The starting design is an antibody Fv modelled against a largely helical face of large ribosomal subunit protein uL29 from a Chlamydiia bacterium. All structures here are computed, and every verdict on binding comes from a prediction about the interface, not a measurement.

Target: MSRATELRDQTVEELEATASDLYKELFGLRNTIKGTGARAEKPHLFKEKRQAIARIHTVLREKKKAMSGA

Starting design: VH: EVQLLESGGRLVQPGGSLTLSCAASGFTFSDASMSWLRQAPGKGLEWVSGISAIFLLEYYAASVKGRFTISRDNSKNTLYLQMNSLTADDTAVYYCAKGDGSGPLPGVFGYWGQGTLVTVSS VL: DIQMTQSPSTLSASVGDRVNITCRASQSIKNKLAWYQQKPGKAPKFLMYKASNLNTGVPSRFSGSGSGTEFTLTISSLQPDDFATYYCQHYYNDLLTFGQGTKVEIK

The two are predicted to dock like this:
Amino acid sequence: MSRATELRDQTVEELEATASDLYKELFGLRNTIKGTGARAEKPHLFKEKRQAIARIHTVLREKKKAMSGA
Amino acid sequence: EVQLLESGGRLVQPGGSLTLSCAASGFTFSDASMSWLRQAPGKGLEWVSGISAIFLLEYYAASVKGRFTISRDNSKNTLYLQMNSLTADDTAVYYCAKGDGSGPLPGVFGYWGQGTLVTVSS
Amino acid sequence: DIQMTQSPSTLSASVGDRVNITCRASQSIKNKLAWYQQKPGKAPKFLMYKASNLNTGVPSRFSGSGSGTEFTLTISSLQPDDFATYYCQHYYNDLLTFGQGTKVEIK
């Protein structure tokens, strides 16, 4: 998919920075939920961010394999 | 404020092994990617190895791959370089470097230690 | 690996001179280039990133230009503190490489 292709063009450091931002966003969403005691206001945002992090993990595993072969 | 202090450099015989350490302070160590670089006497800079902050991915220059291992202990704010199968070509001052914490870009070395000398000689 | 080649290897200049140092990449690195300054017996000092963006505290007489494969570091009016060796470095991919260095010496 075009999103995964874009990630593969990034460096490890760029992907790490994106992941850091995504983790901060997830933390903010969790705090909002805890503060209200209600269901997540936009549950699809949790899923989207977790999936984005998972895609980053996949790309980093690919890069690790490519580096170990060199 | 940011301080990096390398140690462990010494004279070793060819084929030998050595572990370098870098003590870090003045920043949140676990948030930073870290690298080792080196400079042979009278020569230019060479990037040797790096380790990422979140996923702890290790990467190596071709000249050291399979012989050197980078690692970090975030509880001790310490970066390590295990060097095996050393040759005379590995003689250099080794620098610990932090990715640029003040700039917007990964992949640059904003802060450097003063270096530790490794000499590989019979 | 992307090879970085600097020219000249050594440059003689006087205080007040305009100095240009060239860095060439073996393939396009877009603008992902950094410059460093190193004095004898000292660790390198980070000068600029993205080919032209100065690091905090770097004097405005330093400037950078270029993209793709050719880059230039310029010192508009050389000062005594600027006699040093300068290195370029790409960060376009995960295998980082430096130029071989340009030594700026007093004429």
């Amino acid at each position: 998919m075009s999103r995964a292709t874009e990630l593969r063009d990034q460096t490890v450091e760029e992907l790490e920075a994106t992941a850091s931002d995504l983790y901060k966003e997830l933390f903010g969403l969790r705090n909002t939920i805890k503060g209200t005691g209600a269901r997540a206001e936009k549950p699809h945002l949790f899923k989207e961010k977790r999936q984005a992090i998972a895609r980053i993990h996949t790309v980093l595993r690919e890069k690790k394999k490519a580096m170990s072969g060199a | 404020e940011v301080q990096l202090l390398e140690s462990g450099g010494r004279l070793v015989q060819p084929g030998g092994s050595l572990t370098l350490s870098c003590a870090a302070s003045g920043f949140t160590f676990s948030d930073a990617s870290m690298s080792w670089l080196r400079q042979a006497p009278g020569k230019g800079l060479e990037w040797v190895s790096g380790i990422s902050a979140i996923f702890l991915l290790e990467y190596y220059a071709a000249s050291v791959k399979g012989r050197f291992t980078i690692s970090r202990d975030n509880s001790k704010n310490t970066l390590y370089l295990q060097m095996n199968s050393l040759t005379a070509d590995d003689t250099a001052v080794y620098y610990c470097a932090k990715g640029d914490g003040s700039g917007p870009l990964p992949g640059v070395f904003g802060y450097w230690g003063q270096g530790t000398l490794v000499t590989v000689s019979s | 690996d992307i090879q970085m080649t600097q020219s000249p290897s050594t440059l003689s200049a006087s205080v007040g001179d305009r100095v240009n140092i060239t860095c060439r990449a073996s393939q396009s690195i877009k603008n992902k280039l950094a410059w460093y300054q190193q004095k004898p017996g000292k660790a390198p000092k980070f000068l600029m990133y993205k080919a032209s963006n100065l690091n905090t505290g770097v004097p405005s007489r330093f400037s950078g230009s270029g993209s793709g494969t050719e880059f230039t570091l310029t010192i508009s009016s050389l000062q005594p503190d600027d006699f040093a060796t300068y290195y370029c470095q790409h960060y376009y991919n995960d295998l980082l490489t430096f130029g071989q260095g340009t030594k700026v010496e007093i004429k």

Antibody residues are marked HC (heavy chain) or LC (light chain) and numbered sequentially along each chain; unmarked residues are the target's.

CDR-H2 surrounds E16 with hydrogen bonds from HC S52 and the backbone of HC A53, HC I54 and HC F55. Beside it, HC F55 and HC L57 cover a hydrophobic patch around L60. HC S33 and HC Y59 hydrogen-bond to E13, while salt bridges join LC K32 to E14 and LC D94 to K63. Each mutant is compared with its parent, the best design so far.

## Mutant 1

HC P106A with LC L96Y is predicted to bind better. Alanine rests against E13 and E14 as proline did, and tyrosine just reaches E13, where leucine had no lasting contact. These small differences do not clearly explain the gain. Both changes carry forward.

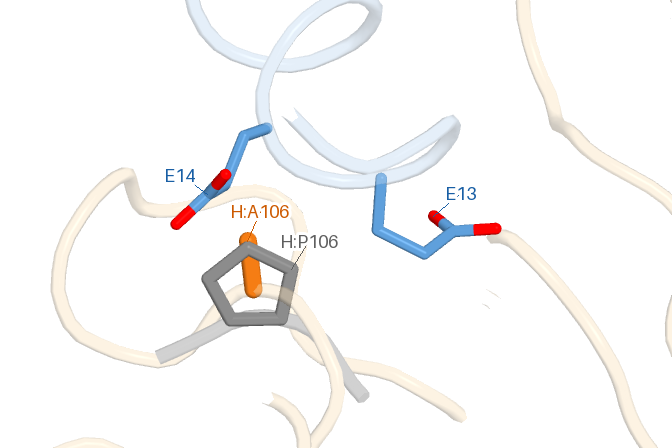
HC P106A beside E13 and E14, with the old side chain gray, the new one orange and target residues blue. In every panel, a dashed line is a polar contact in that particular model; the description keeps to bonds found in a majority of the models.

## Mutant 2

LC K32H and LC Y96D are expected to reduce affinity sharply. No reliable pose emerges, but charge is a plausible cause: mostly neutral histidine replaces the lysine paired with E14, and aspartate brings a negative charge near E13. The parent stays.

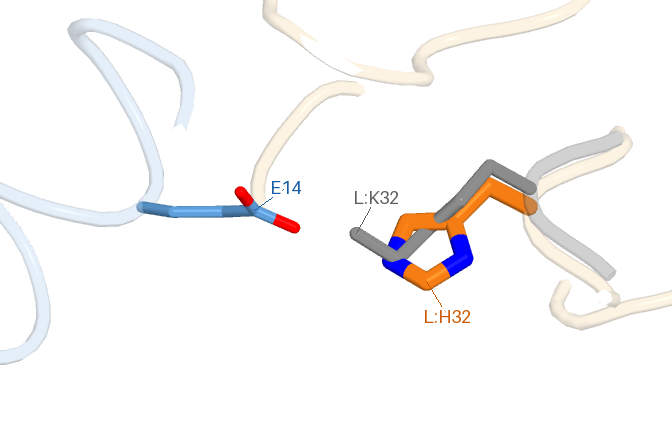
LC K32H near E14, overlaid on the parent's pose.

## Mutant 3

Combining HC L56V, LC Y92G, LC D94N and LC Y96V underperforms badly in silico. Asparagine loses the aspartate's salt bridge to K63 and hydrogen bond to the V12 backbone, and the other, smaller replacements lose their light contacts. The antibody shifts, giving up part of its hold on E16.

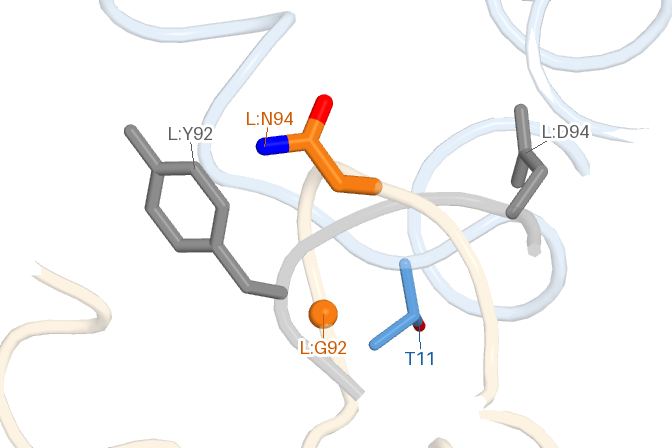
LC D94N and LC Y92G near T11, with the parent overlaid on the new pose.

## Mutant 4

With HC F55I and HC A106G, the design is expected to be a much weaker binder. Isoleucine keeps the backbone bond to E16 and the contact with L60, but misses A19, I56 and H57, which the ring reached. Glycine only grazes E13 and E14. Lost packing at either site could be responsible.

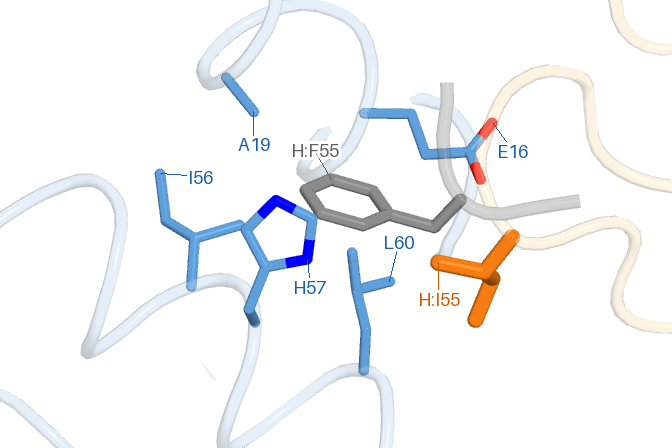
HC F55I among E16, A19, I56, H57 and L60.

## Mutant 5

HC S52V, HC F55R, HC L57M and HC Y59I are predicted to destabilize the complex severely, and its pose is uncertain. Possible causes are the removal of hydroxyls that bonded to E16 and E13, and a charge placed where phenylalanine covered hydrophobic surface.

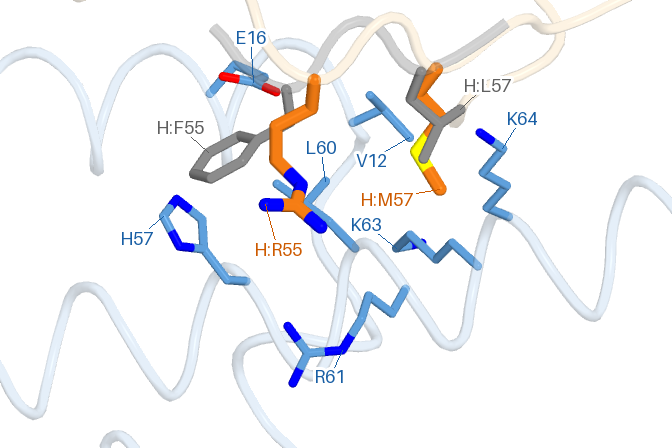
HC F55R and HC L57M with V12, E16, H57, L60 and K64.

## Mutant 6

The set HC S52G, HC L56M, HC L57R and LC Y91E is predicted to bind far worse. It cannot be placed with confidence. Glycine lacks the hydroxyl that served E16, and arginine probably fits poorly on the surface formed by V12, L60 and M67, next to positive K64.

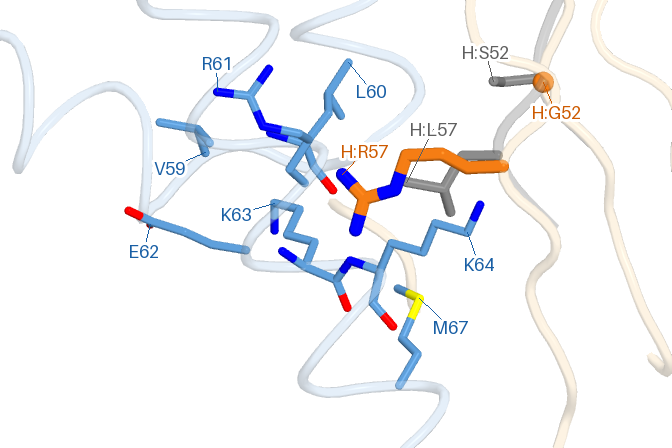
HC L57R and HC S52G overlaid on the parent's pose, with L60, K63, K64 and M67.

## Mutant 7

HC S52H, HC A53R, HC I54K and LC D94Y together underperform heavily in silico, with no dependable pose. Basic residues might seem suited to E16, but their bulk may disturb the loop that already holds it. Tyrosine also removes the charge that paired with K63.

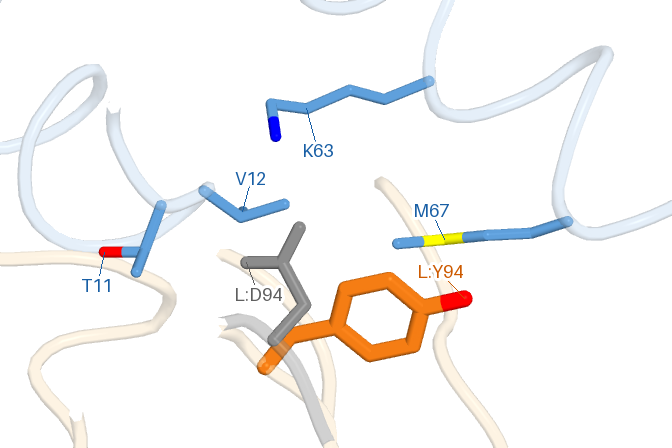
LC D94Y overlaid on the parent's pose, near T11, V12, K63 and M67.

## Mutant 8

For LC N93H with LC D94W, a large drop in affinity is expected. The binding geometry is unresolved. In the parent, LC N93 only brushes T11 while LC D94 bonds to V12 and K63, so losing the aspartate is the likelier cause.

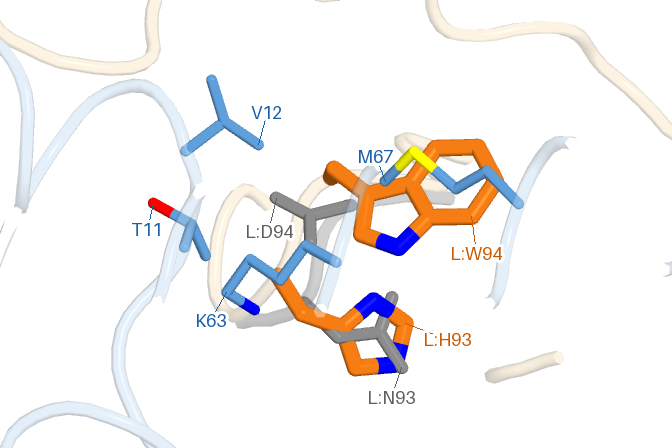
LC D94W and LC N93H overlaid on the parent's pose, near T11, V12, K63 and M67.

## Mutant 9

HC L57N plus LC Y91M is predicted to bind worse. Asparagine trades leucine's packing against V12, L60, K64 and M67 for a hydrogen bond to E16, while methionine, like tyrosine, only skims T11. The pose moves, and HC A53 and HC I54 lose their backbone bonds to E16. The new bond apparently cannot repay those losses.

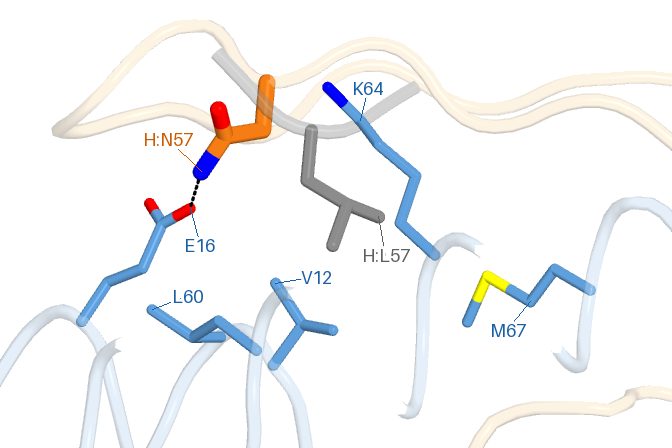
HC L57N with V12, E16, L60, K64 and M67.

## Mutant 10

HC S33K and HC A53R are expected to give a far weaker binder. Without a trustworthy pose, the reason is conjecture: the original small residues hydrogen-bond to E13 and E16 at close range, and long replacements may not fit despite their complementary charge.

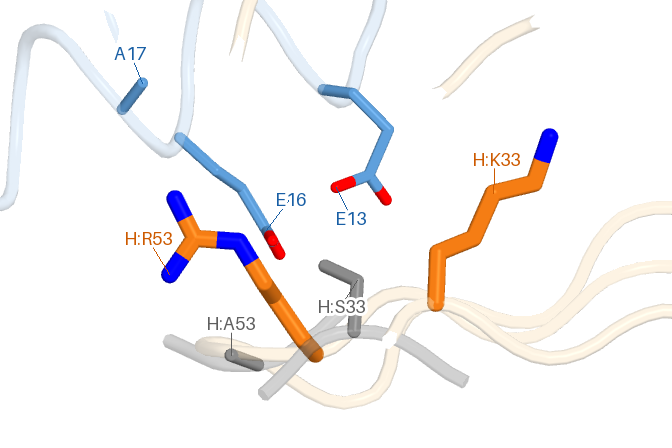
HC A53R and HC S33K with E13, E16 and A17.

## Mutant 11

Introducing HC A53Q, HC I54Y, HC G103M and HC A106R is predicted to destabilize the complex greatly. No convincing pose results. Every change enlarges a residue facing the helix from E13 to Y23, so crowding is plausible.

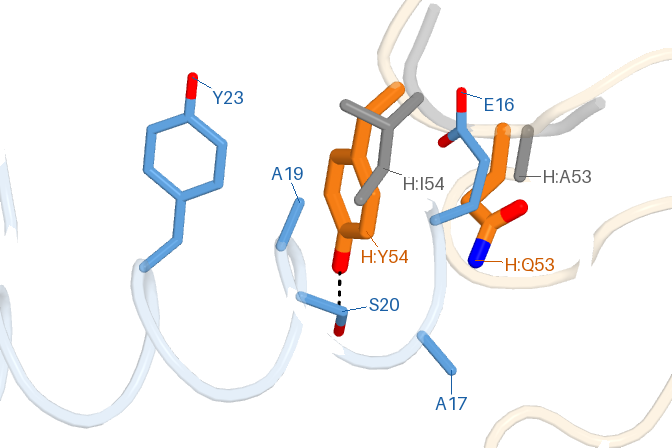
HC I54Y and HC A53Q with E16, A17, A19, S20 and Y23.

## Mutant 12

HC A53F, HC L57I, HC G103P and LC Y92K together outperform the parent in silico. Phenylalanine keeps the backbone bond to E16 and adds packing against E16 and S20, and proline settles onto A17, which glycine hardly reached. Isoleucine retains V12, L60 and K64 but not M67; lysine stays marginal at T11. The added packing probably helps, although HC I54 and HC F55 lose contact with A19. All four changes enter the new parent.

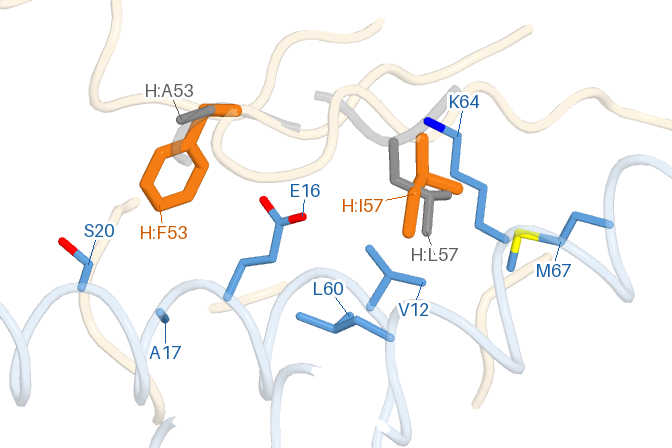
HC L57I and HC A53F with V12, E16, S20, L60 and K64.

## Mutant 13

With HC F53W, HC Y59F, LC K92S and LC D94W, predicted binding is much worse. The new rings all find surface to lie on, but HC F59 cannot hydrogen-bond to E13, and LC W94 forfeits the bonds to V12 and K63. LC S92 remains peripheral. Packing seems a poor substitute for these polar contacts.

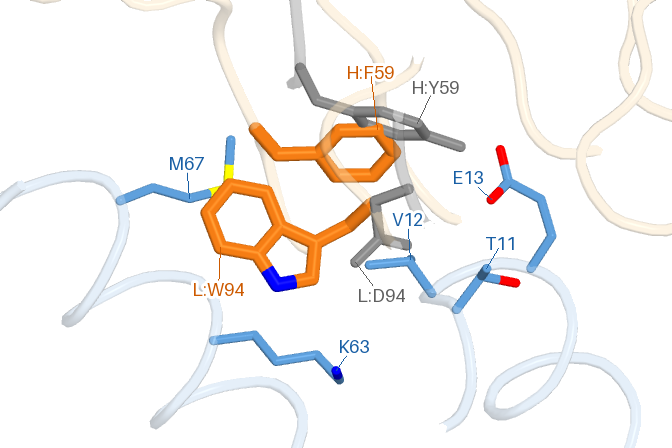
LC D94W and HC Y59F with T11, V12, E13, K63 and M67.

## Mutant 14

HC F55W and HC G101P are expected to enhance affinity. The parent's phenylalanine lies against H57, L60 and R61; tryptophan spans A19, I53, I56, H57 and L60 and hydrogen-bonds to H57. The backbone bond to E16 survives, though one to K64 goes. Proline scarcely meets A17 but may stiffen CDR-H3, so the credit cannot be assigned to the larger ring alone. Both changes are kept.

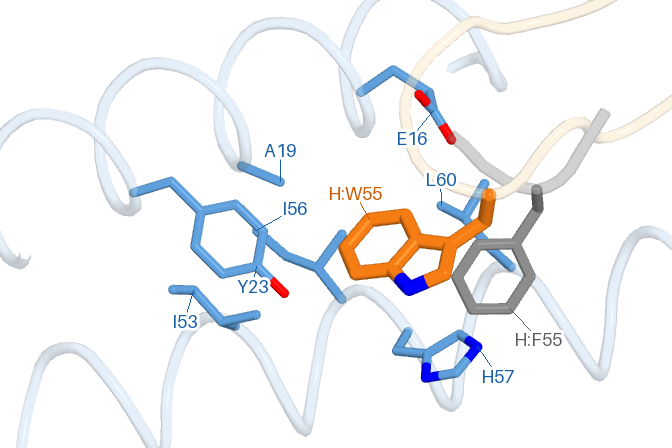
HC F55W among E16, A19, I53, I56, H57 and L60.

## Mutant 15

The mutant carrying HC W55Y, HC L56W, HC S102Y and LC D94S is expected to be a much weaker binder. HC Y55 still bonds to H57 but loses A19, I53 and I56, and LC S94 exchanges the bonds to V12 and K63 for one to E13. HC W56 hardly engages. New contacts from HC Y102 to A17, D21 and K24 evidently fail to compensate.

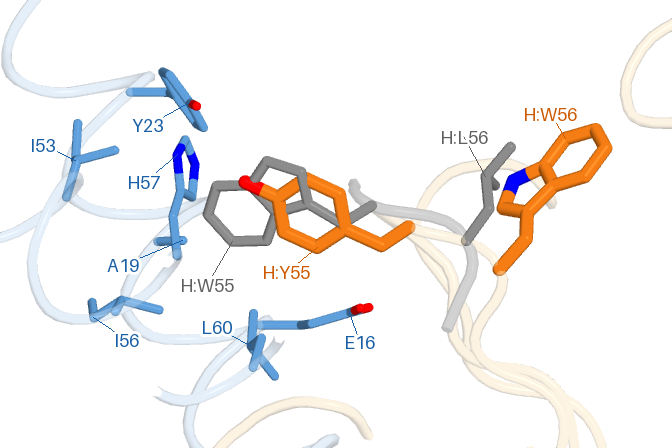
HC W55Y and HC L56W with E16, A19, I53, I56, H57 and L60.

## Mutant 16

HC Y59K with LC D94Q underperforms in silico. Lysine makes a salt bridge to E13 in place of tyrosine's hydrogen bond but leaves V12, and HC S33 loses its bond to E13. Glutamine still lies against T11 and V12, without bonding to V12 or K63. The losses appear to outweigh the new charge pair.

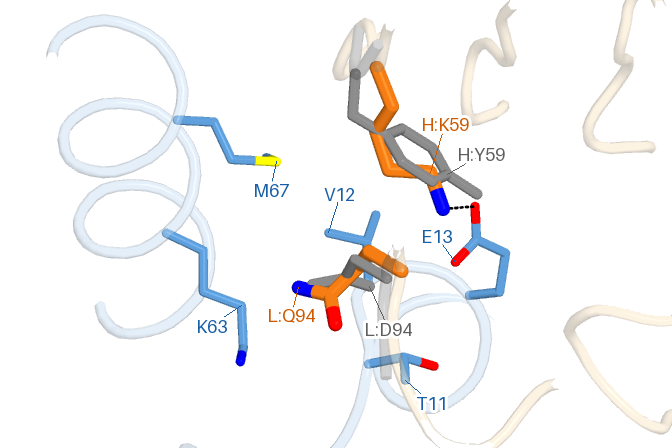
LC D94Q and HC Y59K with T11, V12, E13, K63 and M67.

## Mutant 17

HC S33N, HC L56F, LC D94G and LC Y96N are expected to reduce affinity steeply. The pose is too uncertain to interpret, but glycine removes the partner of K63, and replacing HC S33 may upset the bond to E13.

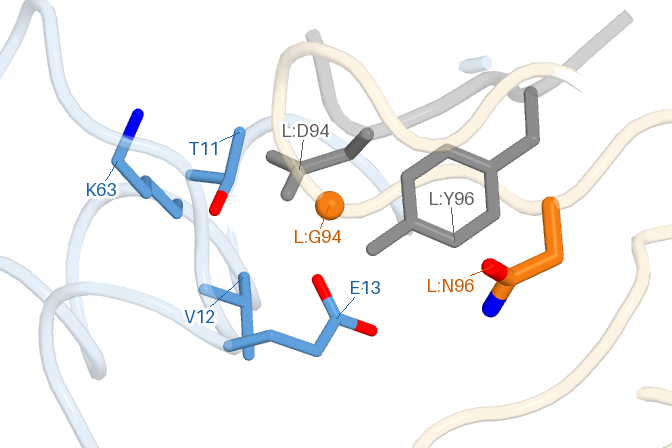
LC D94G and LC Y96N with T11, V12, E13 and K63.

## The best design and what the target favors

Mutant 14 is the best overall and is predicted to bind far better than the start. It carries HC A53F, HC F55W, HC L57I, HC G101P, HC G103P, HC P106A, LC Y92K and LC L96Y.

Final design: VH: EVQLLESGGRLVQPGGSLTLSCAASGFTFSDASMSWLRQAPGKGLEWVSGISFIWLIEYYAASVKGRFTISRDNSKNTLYLQMNSLTADDTAVYYCAKGDPSPPLAGVFGYWGQGTLVTVSS VL: DIQMTQSPSTLSASVGDRVNITCRASQSIKNKLAWYQQKPGKAPKFLMYKASNLNTGVPSRFSGSGSGTEFTLTISSLQPDDFATYYCQHYKNDLYTFGQGTKVEIK

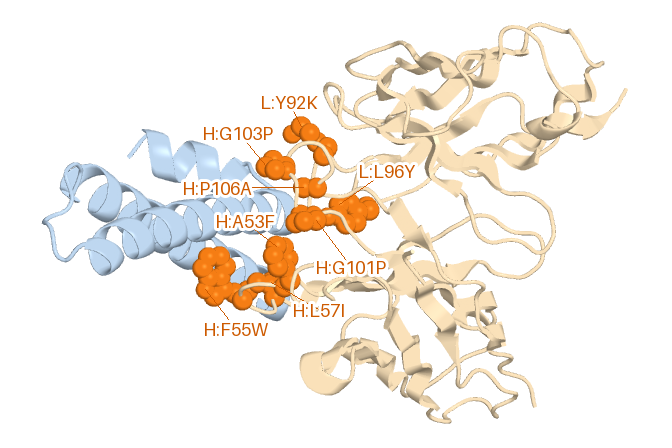
The final complex, with the target pale blue, the binder pale orange and side chains that differ from the start as orange spheres.

Because changes always come in groups, preferences at single positions are inferences. The predictions favor nonpolar packing on the helices: a large aromatic at HC 55, preferably tryptophan, reaching I53, I56, H57 and L60; leucine or isoleucine at HC 57 against V12 and L60; and HC F53, HC I54 and HC P103 along E16 to Y23.

They also favor preserving the polar anchors: HC S52 and the CDR-H2 backbone at E16, the hydroxyls of HC S33 and HC Y59 at E13, LC K32 at E14, and LC D94 at V12 and K63. Every mutant that replaces this aspartate is predicted to bind worse. The models argue against shrinking HC 55, making HC 57 polar, or crowding long basic side chains around E13 and E16 merely because those residues are acidic.